# Substitutions in an antibody Fv against a putative Se/S carrier protein

The target was a putative Se/S carrier protein-like domain-containing protein from Bacillota.

Target sequence: MAIKRELKAVITFSTTTFSLEAERLCKNAMLPGRLIPTPAIISAGCGMAWCTSPENTEDIIKMLQKENIPFQGITELMI

Starting Fv, numbered sequentially along each chain: VH: EVQLVESGGGLVQPGGSLRLSCAASGYKSRGYEINWVRQAPGKGLEWMGWIYPRGGITIYADSVKGRFTFSLDTSKSTAYLQMNSLRAEDTAVYYCARQDNAQPFYYWGQGTLVTVSS VL: DIQMTQSPSSLSASVGDRVTITCKASQNIDYNLAWYQQKPGKAPKALIYSASNLASGVPYRFSGSGSGTDFTLTISSLQPEDFATYYCQQYGLQPFTFGQGTKVEIK

The two are predicted to dock like this:
Amino acid sequence: MAIKRELKAVITFSTTTFSLEAERLCKNAMLPGRLIPTPAIISAGCGMAWCTSPENTEDIIKMLQKENIPFQGITELMI
Amino acid sequence: EVQLVESGGGLVQPGGSLRLSCAASGYKSRGYEINWVRQAPGKGLEWMGWIYPRGGITIYADSVKGRFTFSLDTSKSTAYLQMNSLRAEDTAVYYCARQDNAQPFYYWGQGTLVTVSS
Amino acid sequence: DIQMTQSPSSLSASVGDRVTITCKASQNIDYNLAWYQQKPGKAPKALIYSASNLASGVPYRFSGSGSGTDFTLTISSLQPEDFATYYCQQYGLQPFTFGQGTKVEIK
């Protein structure tokens, strides 16, 4: 049995507070995605990240920038 | 094996403009940030910002915001750094750098020297 | 912006010595710290990421530790090829910032 994985964009944040605010803004703007625990391959620490399809990253990042929510980076992974 | 090659450096007068290129080869077609870092002679490293290929999303450090522009030609696997209104303090070796999964600045080009002098 | 402060600014050591370089962040960066080695006329080379993970192809004599604001790079037995300048770098919060560097010289 093979588990299907898809290419996702993982937007990481320096604090949990910023990740929660990003979730709130994405949900209010009907932008797709979900919070996930930051994948270990990205960071040894704990934290939350926004997982979305790569085609949605531009709209999400533009919103975060407009709302002055800092983010750390964007990593594309098969999840 | 990913390789990055910077080019376009040279001597330019204050107030002038210059465009640098960062040609990438050997990398997968996934969207990775391309970072620009500079190093003034005898000094440390300064991050100038990055460009994310999907949608050309850019972040600039305050020291270069408004004067420098990052762009990308994905068909040529090449990032560009347009530098305008150059000043003597912009004299540096300019690098492009790219992450490898969790390793944030794993791949580096050899650098290209920009000298801003009368 | 997060300021990164390295200590010492320079040191002299002999082949075989244990060398320790510290890096202090002005605010919490969790594990988002990398170390680089740079030789004159060359691009930086990645050594450590996520505070303690060895980059691909880096000898095991290099190790990193720390989290939060205080970080350490250790070279367990200095080799002739290790004389270089070392930089720490935070990537927890943009703008990403580097320490001022630590030059390791032959005694």

The structures and binding effects here are model predictions, and experiments might show otherwise.

## 1. H:G55->S and L:N32->H

It seemed that H:G55->S in the heavy chain, together with L:N32->H in the light chain, left predicted affinity far lower. H:G55 in CDR-H2 had only grazed target E58, and L:N32 in CDR-L1 target S43 (target residues carry no prefix). The variant could not be placed reliably on the target. Such light contacts did not explain the loss, and neither substitution could be blamed alone. The starting Fv remained the template.

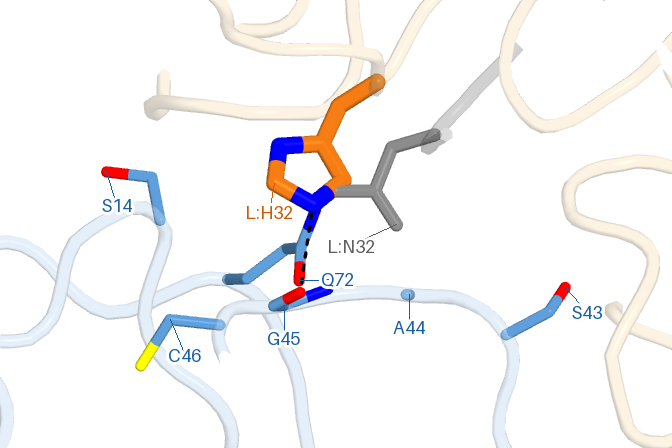
L:N32->H is shown near target S14, S43 to C46 and Q72, with the old side chain gray, the new one orange and target residues blue. Dashes in these pictures mark polar contacts in a single prediction; a bond that most other predictions lack is treated as absent in the text.

## 2. L:F96->L

Once the binder acquired L:F96->L, the complex was predicted to be far less stable. This CDR-L3 phenylalanine had merely brushed Q72, yet with leucine no convincing binding mode emerged. The ring may have supported the loop where the variable domains meet, though the target contacts could not establish that. The template was kept.

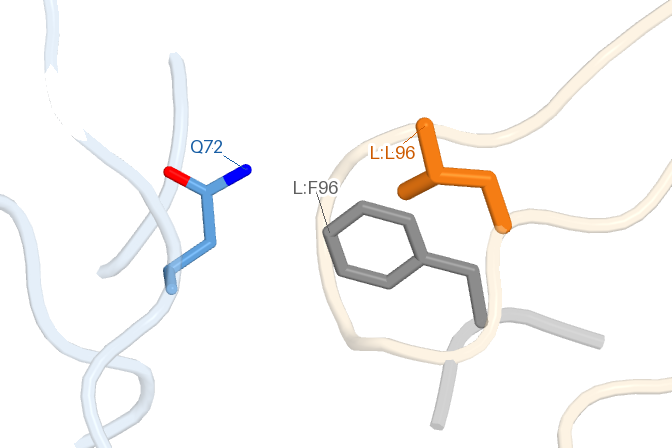
L:F96->L is shown beside target Q72.

## 3. H:T58->Y and L:L93->P

In the variant with H:T58->Y and L:L93->P, predicted recognition of the target was better. H:T58 had just reached Q65, and the tyrosine found no lasting partner. L:L93 had packed against S14 and P70, whereas proline only skimmed them and F71.

The gains appeared next door. L:Q94 now packed against F71 and hydrogen-bonded to it backbone to backbone, and H:I57 reached T57, although H:Q99 lost its hydrogen bond to T75. Proline restricts the backbone and may have set CDR-L3 in a suitable shape, but its effect was not isolated. Both substitutions entered the template.

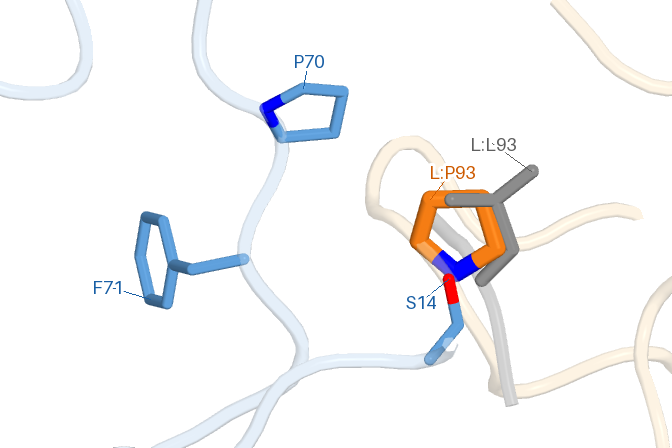
L:L93->P is shown with target S14, P70 and F71.

## 4. H:G31->A

When H:G31->A was applied, modelled binding persisted about unchanged. The added methyl in CDR-H1 rested on E76, which glycine had hardly reached, while L:Y91 lost its hydrogen bond to the S43 backbone. The two effects may have offset each other, and the alanine was not retained.

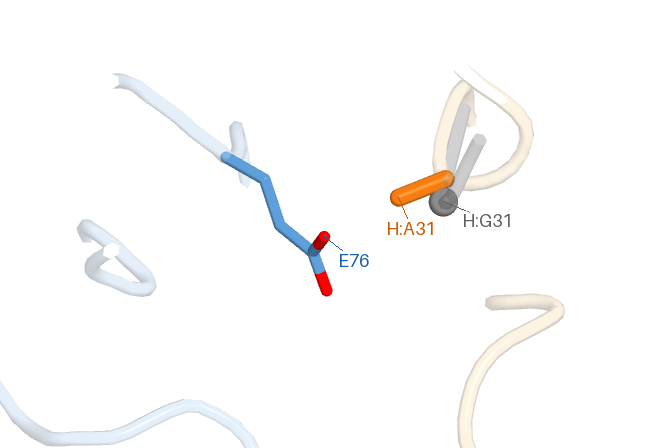
H:G31->A is shown beside target E76.

## 5. L:G92->P

L:G92->P appeared to leave computed affinity much lower. The glycine had lain in glancing contact with S14, F71 and Q72, and the proline variant had no dependable placement. Proline lacks an amide hydrogen and cannot adopt many of glycine's backbone angles, so it plausibly distorted CDR-L3. The template kept its glycine.

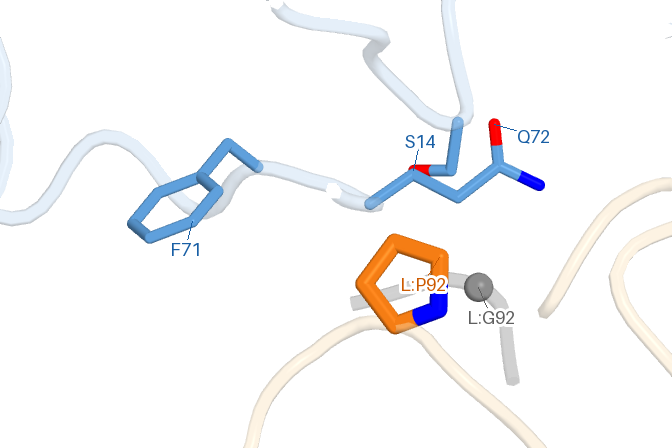
L:G92->P is shown with target S14, F71 and Q72.

## 6. H:R54->K

With H:R54->K in the binder, the modelled complex was less stable. The CDR-H2 arginine had packed against P54 and E76 and formed a salt bridge with E76. Lysine kept only the E76 packing. Elsewhere L:P93 settled against P70, but H:Y52 left T57, and L:Y91 lost its hold on S43 and A44. Positive charge alone seemed insufficient, perhaps because the site needed the reach and flat guanidinium group of arginine. The substitution was dropped.

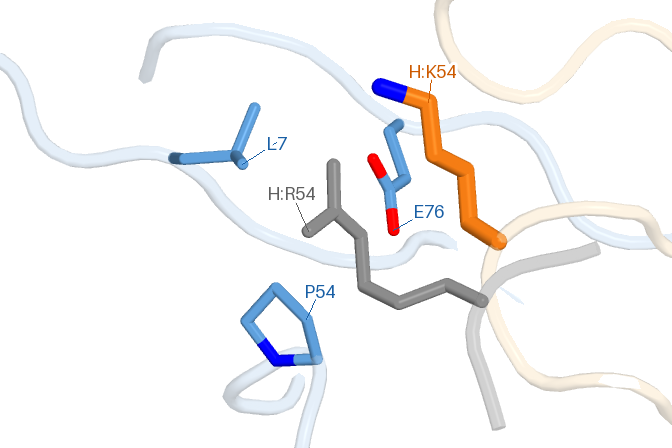
H:R54->K is shown with target L7, P54 and E76.

## 7. L:Q94->E

In the L:Q94->E variant, predicted recognition was far poorer. The glutamine had packed against F71 and hydrogen-bonded to the backbones of F71 and Q72, whereas glutamate gave no trustworthy pose. Glutamate has nearly the same shape, but its charged side chain cannot donate a hydrogen bond, which probably suited this stretch of target backbone badly. The template stood.

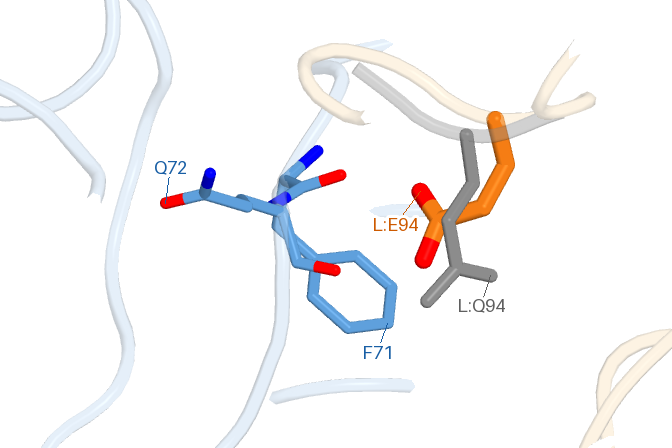
L:Q94->E is shown near target F71 and Q72, with the variant laid onto the earlier design's pose.

## 8. H:I57->W and L:N32->W

When H:I57->W and L:N32->W were applied, predicted binding weakened sharply. H:I57 had lain against T57, E58 and I61 on a target helix. L:N32 had by now been packing against G45 and hydrogen-bonding to its backbone and to Q72.

The variant docked differently. H:W57 met P37, G47 and M48, while L:W32 lay against K8, R34, C51 and T52 and hydrogen-bonded to S53. One or both indoles may have been too bulky for the original site. Neither was carried forward.

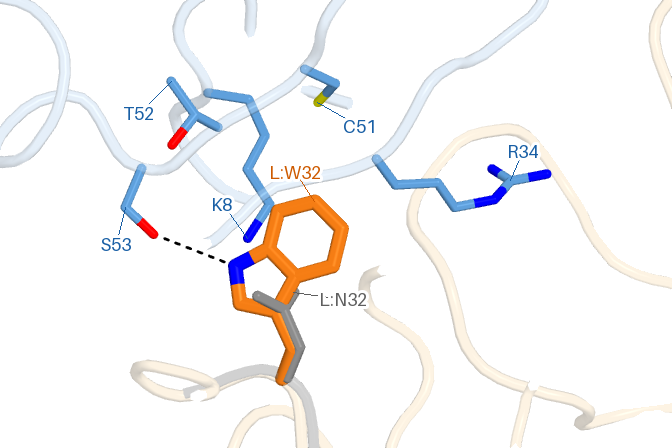
L:N32->W is shown with target K8, R34, C51, T52 and S53, with the old binder laid onto the new pose.

## 9. H:N101->Q

It seemed that H:N101->Q left predicted affinity higher. The CDR-H3 asparagine had leaned on I41, while glutamine, longer by a methylene, hydrogen-bonded to the E76 backbone instead. H:Q99 also regained its bond to T75, the H:A102 backbone bonded to S43, and H:R54 packed against L7. The extra reach probably let the amide engage the target strand. This variant became the template.

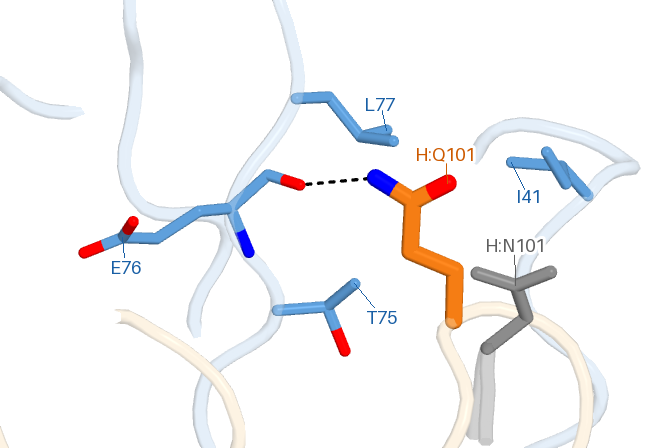
H:N101->Q is shown with target I41, T75, E76 and L77.

## 10. L:Q94->V

Once the binder took on L:Q94->V, the computed complex was far less stable. Valine kept only a faint touch on F71, without glutamine's hydrogen bonds to the F71 and Q72 backbones, and H:R54 slipped off L7. Taken with the glutamate result, this suggested that the position needed a long, neutral hydrogen-bond donor. Glutamine stayed in the template.

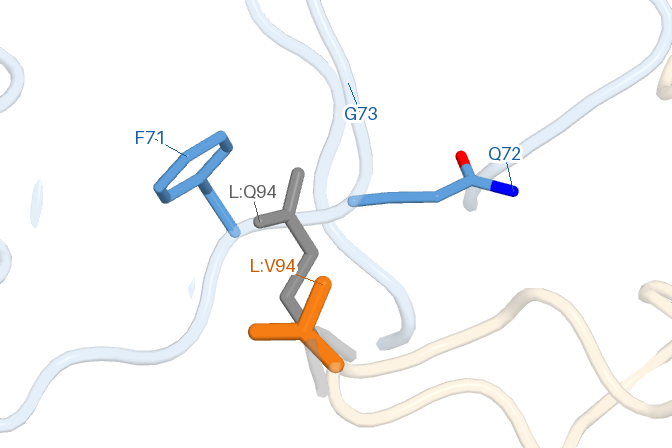
L:Q94->V is shown with target F71, Q72 and G73.

## 11. H:Y106->A, L:D30->N, L:Y91->N and L:F96->Y

In the variant combining H:Y106->A, L:D30->N, L:Y91->N and L:F96->Y, modelled recognition was better. L:D30 had hovered by S14 and G45, and asparagine now hydrogen-bonded to the S14 backbone. L:Y96 kept an aromatic ring and added a hydroxyl, bonding to the backbone of Q72, which phenylalanine had only brushed.

L:N91 preserved the bond from its own backbone to Q72 but gave up the tyrosine's contacts with S43 and A44. L:Y31 took over at A44, packing there and bonding to its backbone. Neither H:Y106 nor H:A106 engaged the target consistently. H:E33 lost packing against G73 and I74, and H:A102 its bond to S43.

The new bonds to target backbone may have outweighed the losses, though no single substitution could be credited. All four entered the template.

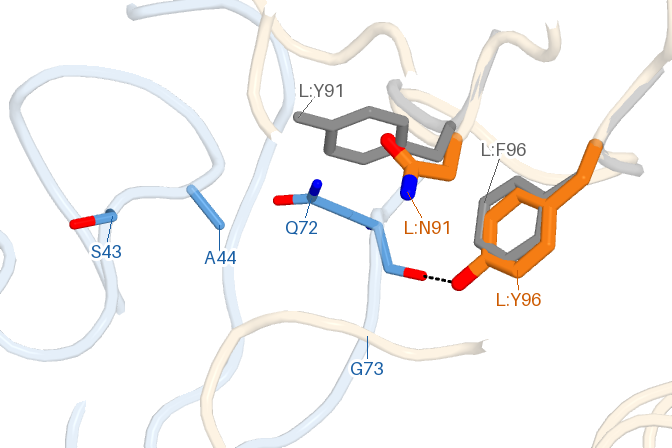
L:Y91->N and L:F96->Y are shown with target S43, A44, Q72 and G73.

## 12. H:I34->M and H:D100->N

When H:I34->M and H:D100->N were applied, predicted binding stayed much as it was. Neither position held a steady contact with the target before or after. Nearby, H:E33 regained packing against G73 and I74 and H:Q101 met I41, while H:W50 left G73 and H:R54 left L7. This looked like an even exchange, and the template was unchanged.

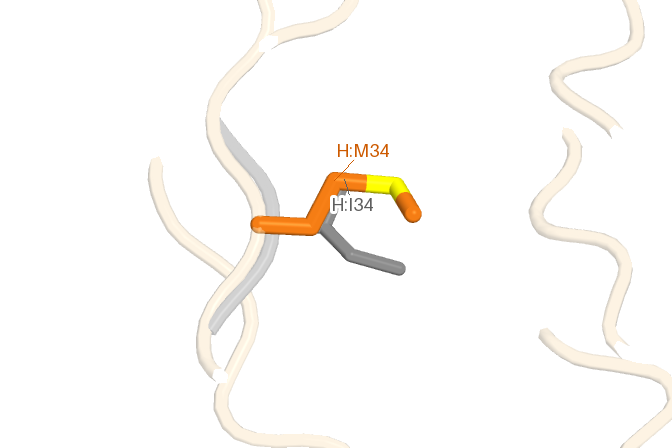
H:I34->M is shown with no target residue close enough to be drawn.

## 13. H:Q101->Y, H:P104->S, L:N32->F and L:Q94->V

Together, H:Q101->Y, H:P104->S, L:N32->F and L:Q94->V appeared to leave computed affinity far lower. H:Y101 packed against I41, T75 and L77, which glutamine had only skimmed in this template. H:S104, like the proline, had no settled partner. L:F32 lay against S14 and Q72 but lacked asparagine's hydrogen bonds to G45 and Q72.

This time L:V94 kept the packing and backbone bond at F71, yet it again lost the bond to Q72. H:Q99 also lost its bonds to I74 and T75. Packing seemed a poor replacement for polar contacts, although L:Q94->V had been very costly alone, so the others could not be judged separately. None was kept.

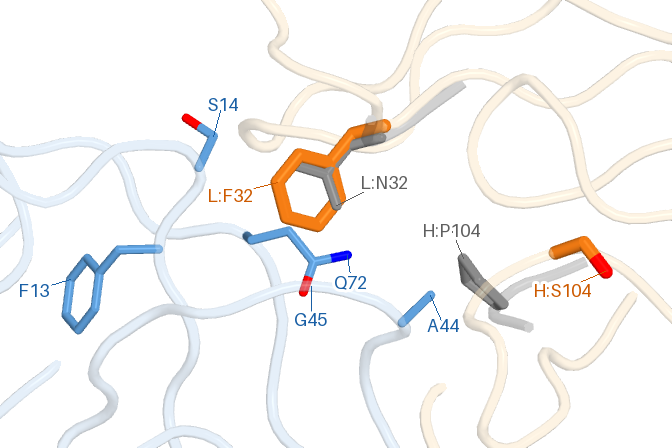
L:N32->F and H:P104->S are shown with target F13, S14, A44, G45 and Q72.

## 14. H:Y52->V

With H:Y52->V in the binder, the complex was predicted to be much less stable. This CDR-H2 tyrosine had spanned T57, I74 and E76 and hydrogen-bonded to E76. The valine variant found no reliable docking position, presumably because a short aliphatic side chain could neither bridge helix and strand nor bond to the carboxylate. The template kept its tyrosine.

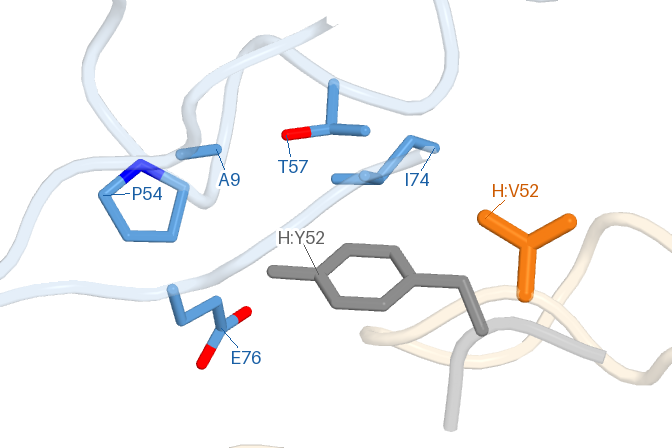
H:Y52->V is shown with target A9, P54, T57, I74 and E76.

## 15. H:E33->Y and H:Y52->F

In the variant with H:E33->Y and H:Y52->F, predicted recognition was far poorer. H:E33 had hydrogen-bonded to the I74 backbone, whereas tyrosine sat loosely by Q72, G73 and I74. H:F52 still packed against I74 and E76 but lost T57 and, lacking the hydroxyl, the bond to E76. H:W50 also left G73, H:R54 left L7, and H:Q99 lost its bond to I74. The missing hydrogen bonds were a likely cause, but the two substitutions could not be separated, and both were discarded.

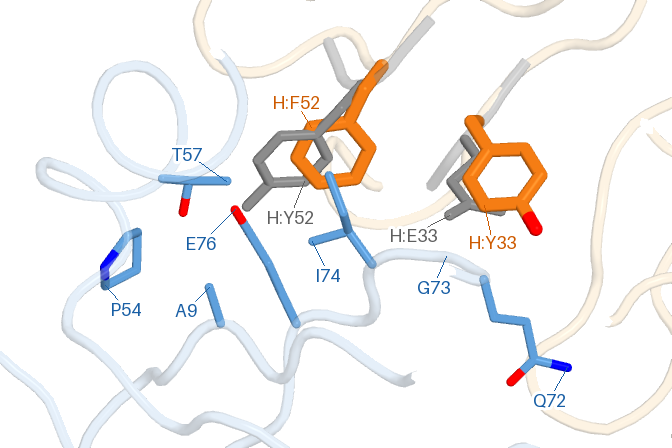
H:Y52->F and H:E33->Y are shown with target A9, P54, T57, Q72 to I74 and E76.

## The final design

The best design was variant 11, predicted to bind far better than the starting Fv and with a confidently modelled interface. It carried H:T58->Y, H:N101->Q, H:Y106->A, L:D30->N, L:Y91->N, L:L93->P and L:F96->Y.

Final sequence: VH: EVQLVESGGGLVQPGGSLRLSCAASGYKSRGYEINWVRQAPGKGLEWMGWIYPRGGIYIYADSVKGRFTFSLDTSKSTAYLQMNSLRAEDTAVYYCARQDQAQPFAYWGQGTLVTVSS VL: DIQMTQSPSSLSASVGDRVTITCKASQNINYNLAWYQQKPGKAPKALIYSASNLASGVPYRFSGSGSGTDFTLTISSLQPEDFATYYCQQNGPQPYTFGQGTKVEIK

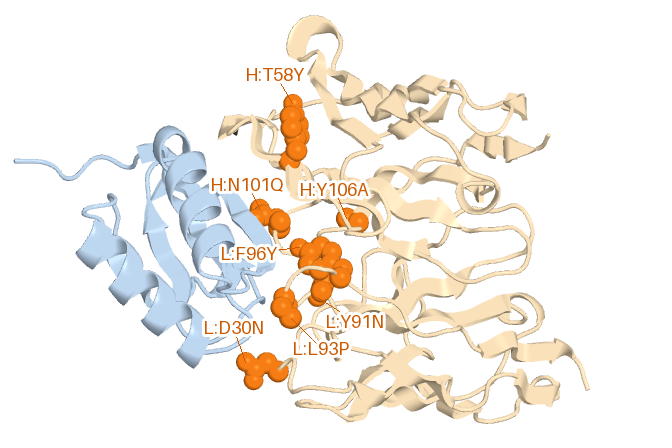
The whole final complex is shown with the target pale blue, the binder pale orange and the side chains that differ from the start as orange spheres.

## What the target wants from a binder

The predictions favored polar groups along the target's F71 to E76 stretch, especially ones that reached its backbone. L:N32, L:N91, L:Q94 and L:Y96 converged on Q72, while H:E33 bonded to I74, and H:Q99 to I74 and T75. E76 was best served by a tyrosine at H:52 and an arginine at H:54. Hydrophobic side chains flanked this network, with H:W50 and H:I59 at F71 and H:I57 on the helix. In the target loops, L:N30, L:Y31, L:N32 and L:S50 bonded to the backbones of S14, A44, G45 and S43, respectively.

Glutamine was favored over asparagine at H:101 on its own, although its bond to E76 did not persist in the final design. The other retained substitutions were supported only in combination.

The predictions argued against glutamate or valine at L:94, proline at L:92, leucine at L:96, valine at H:52 and lysine at H:54. Every variant with an aromatic ring at L:32 also fared badly, though always alongside other substitutions. Overall, they favored keeping and extending hydrogen bonds to the target over exchanging them for bulk.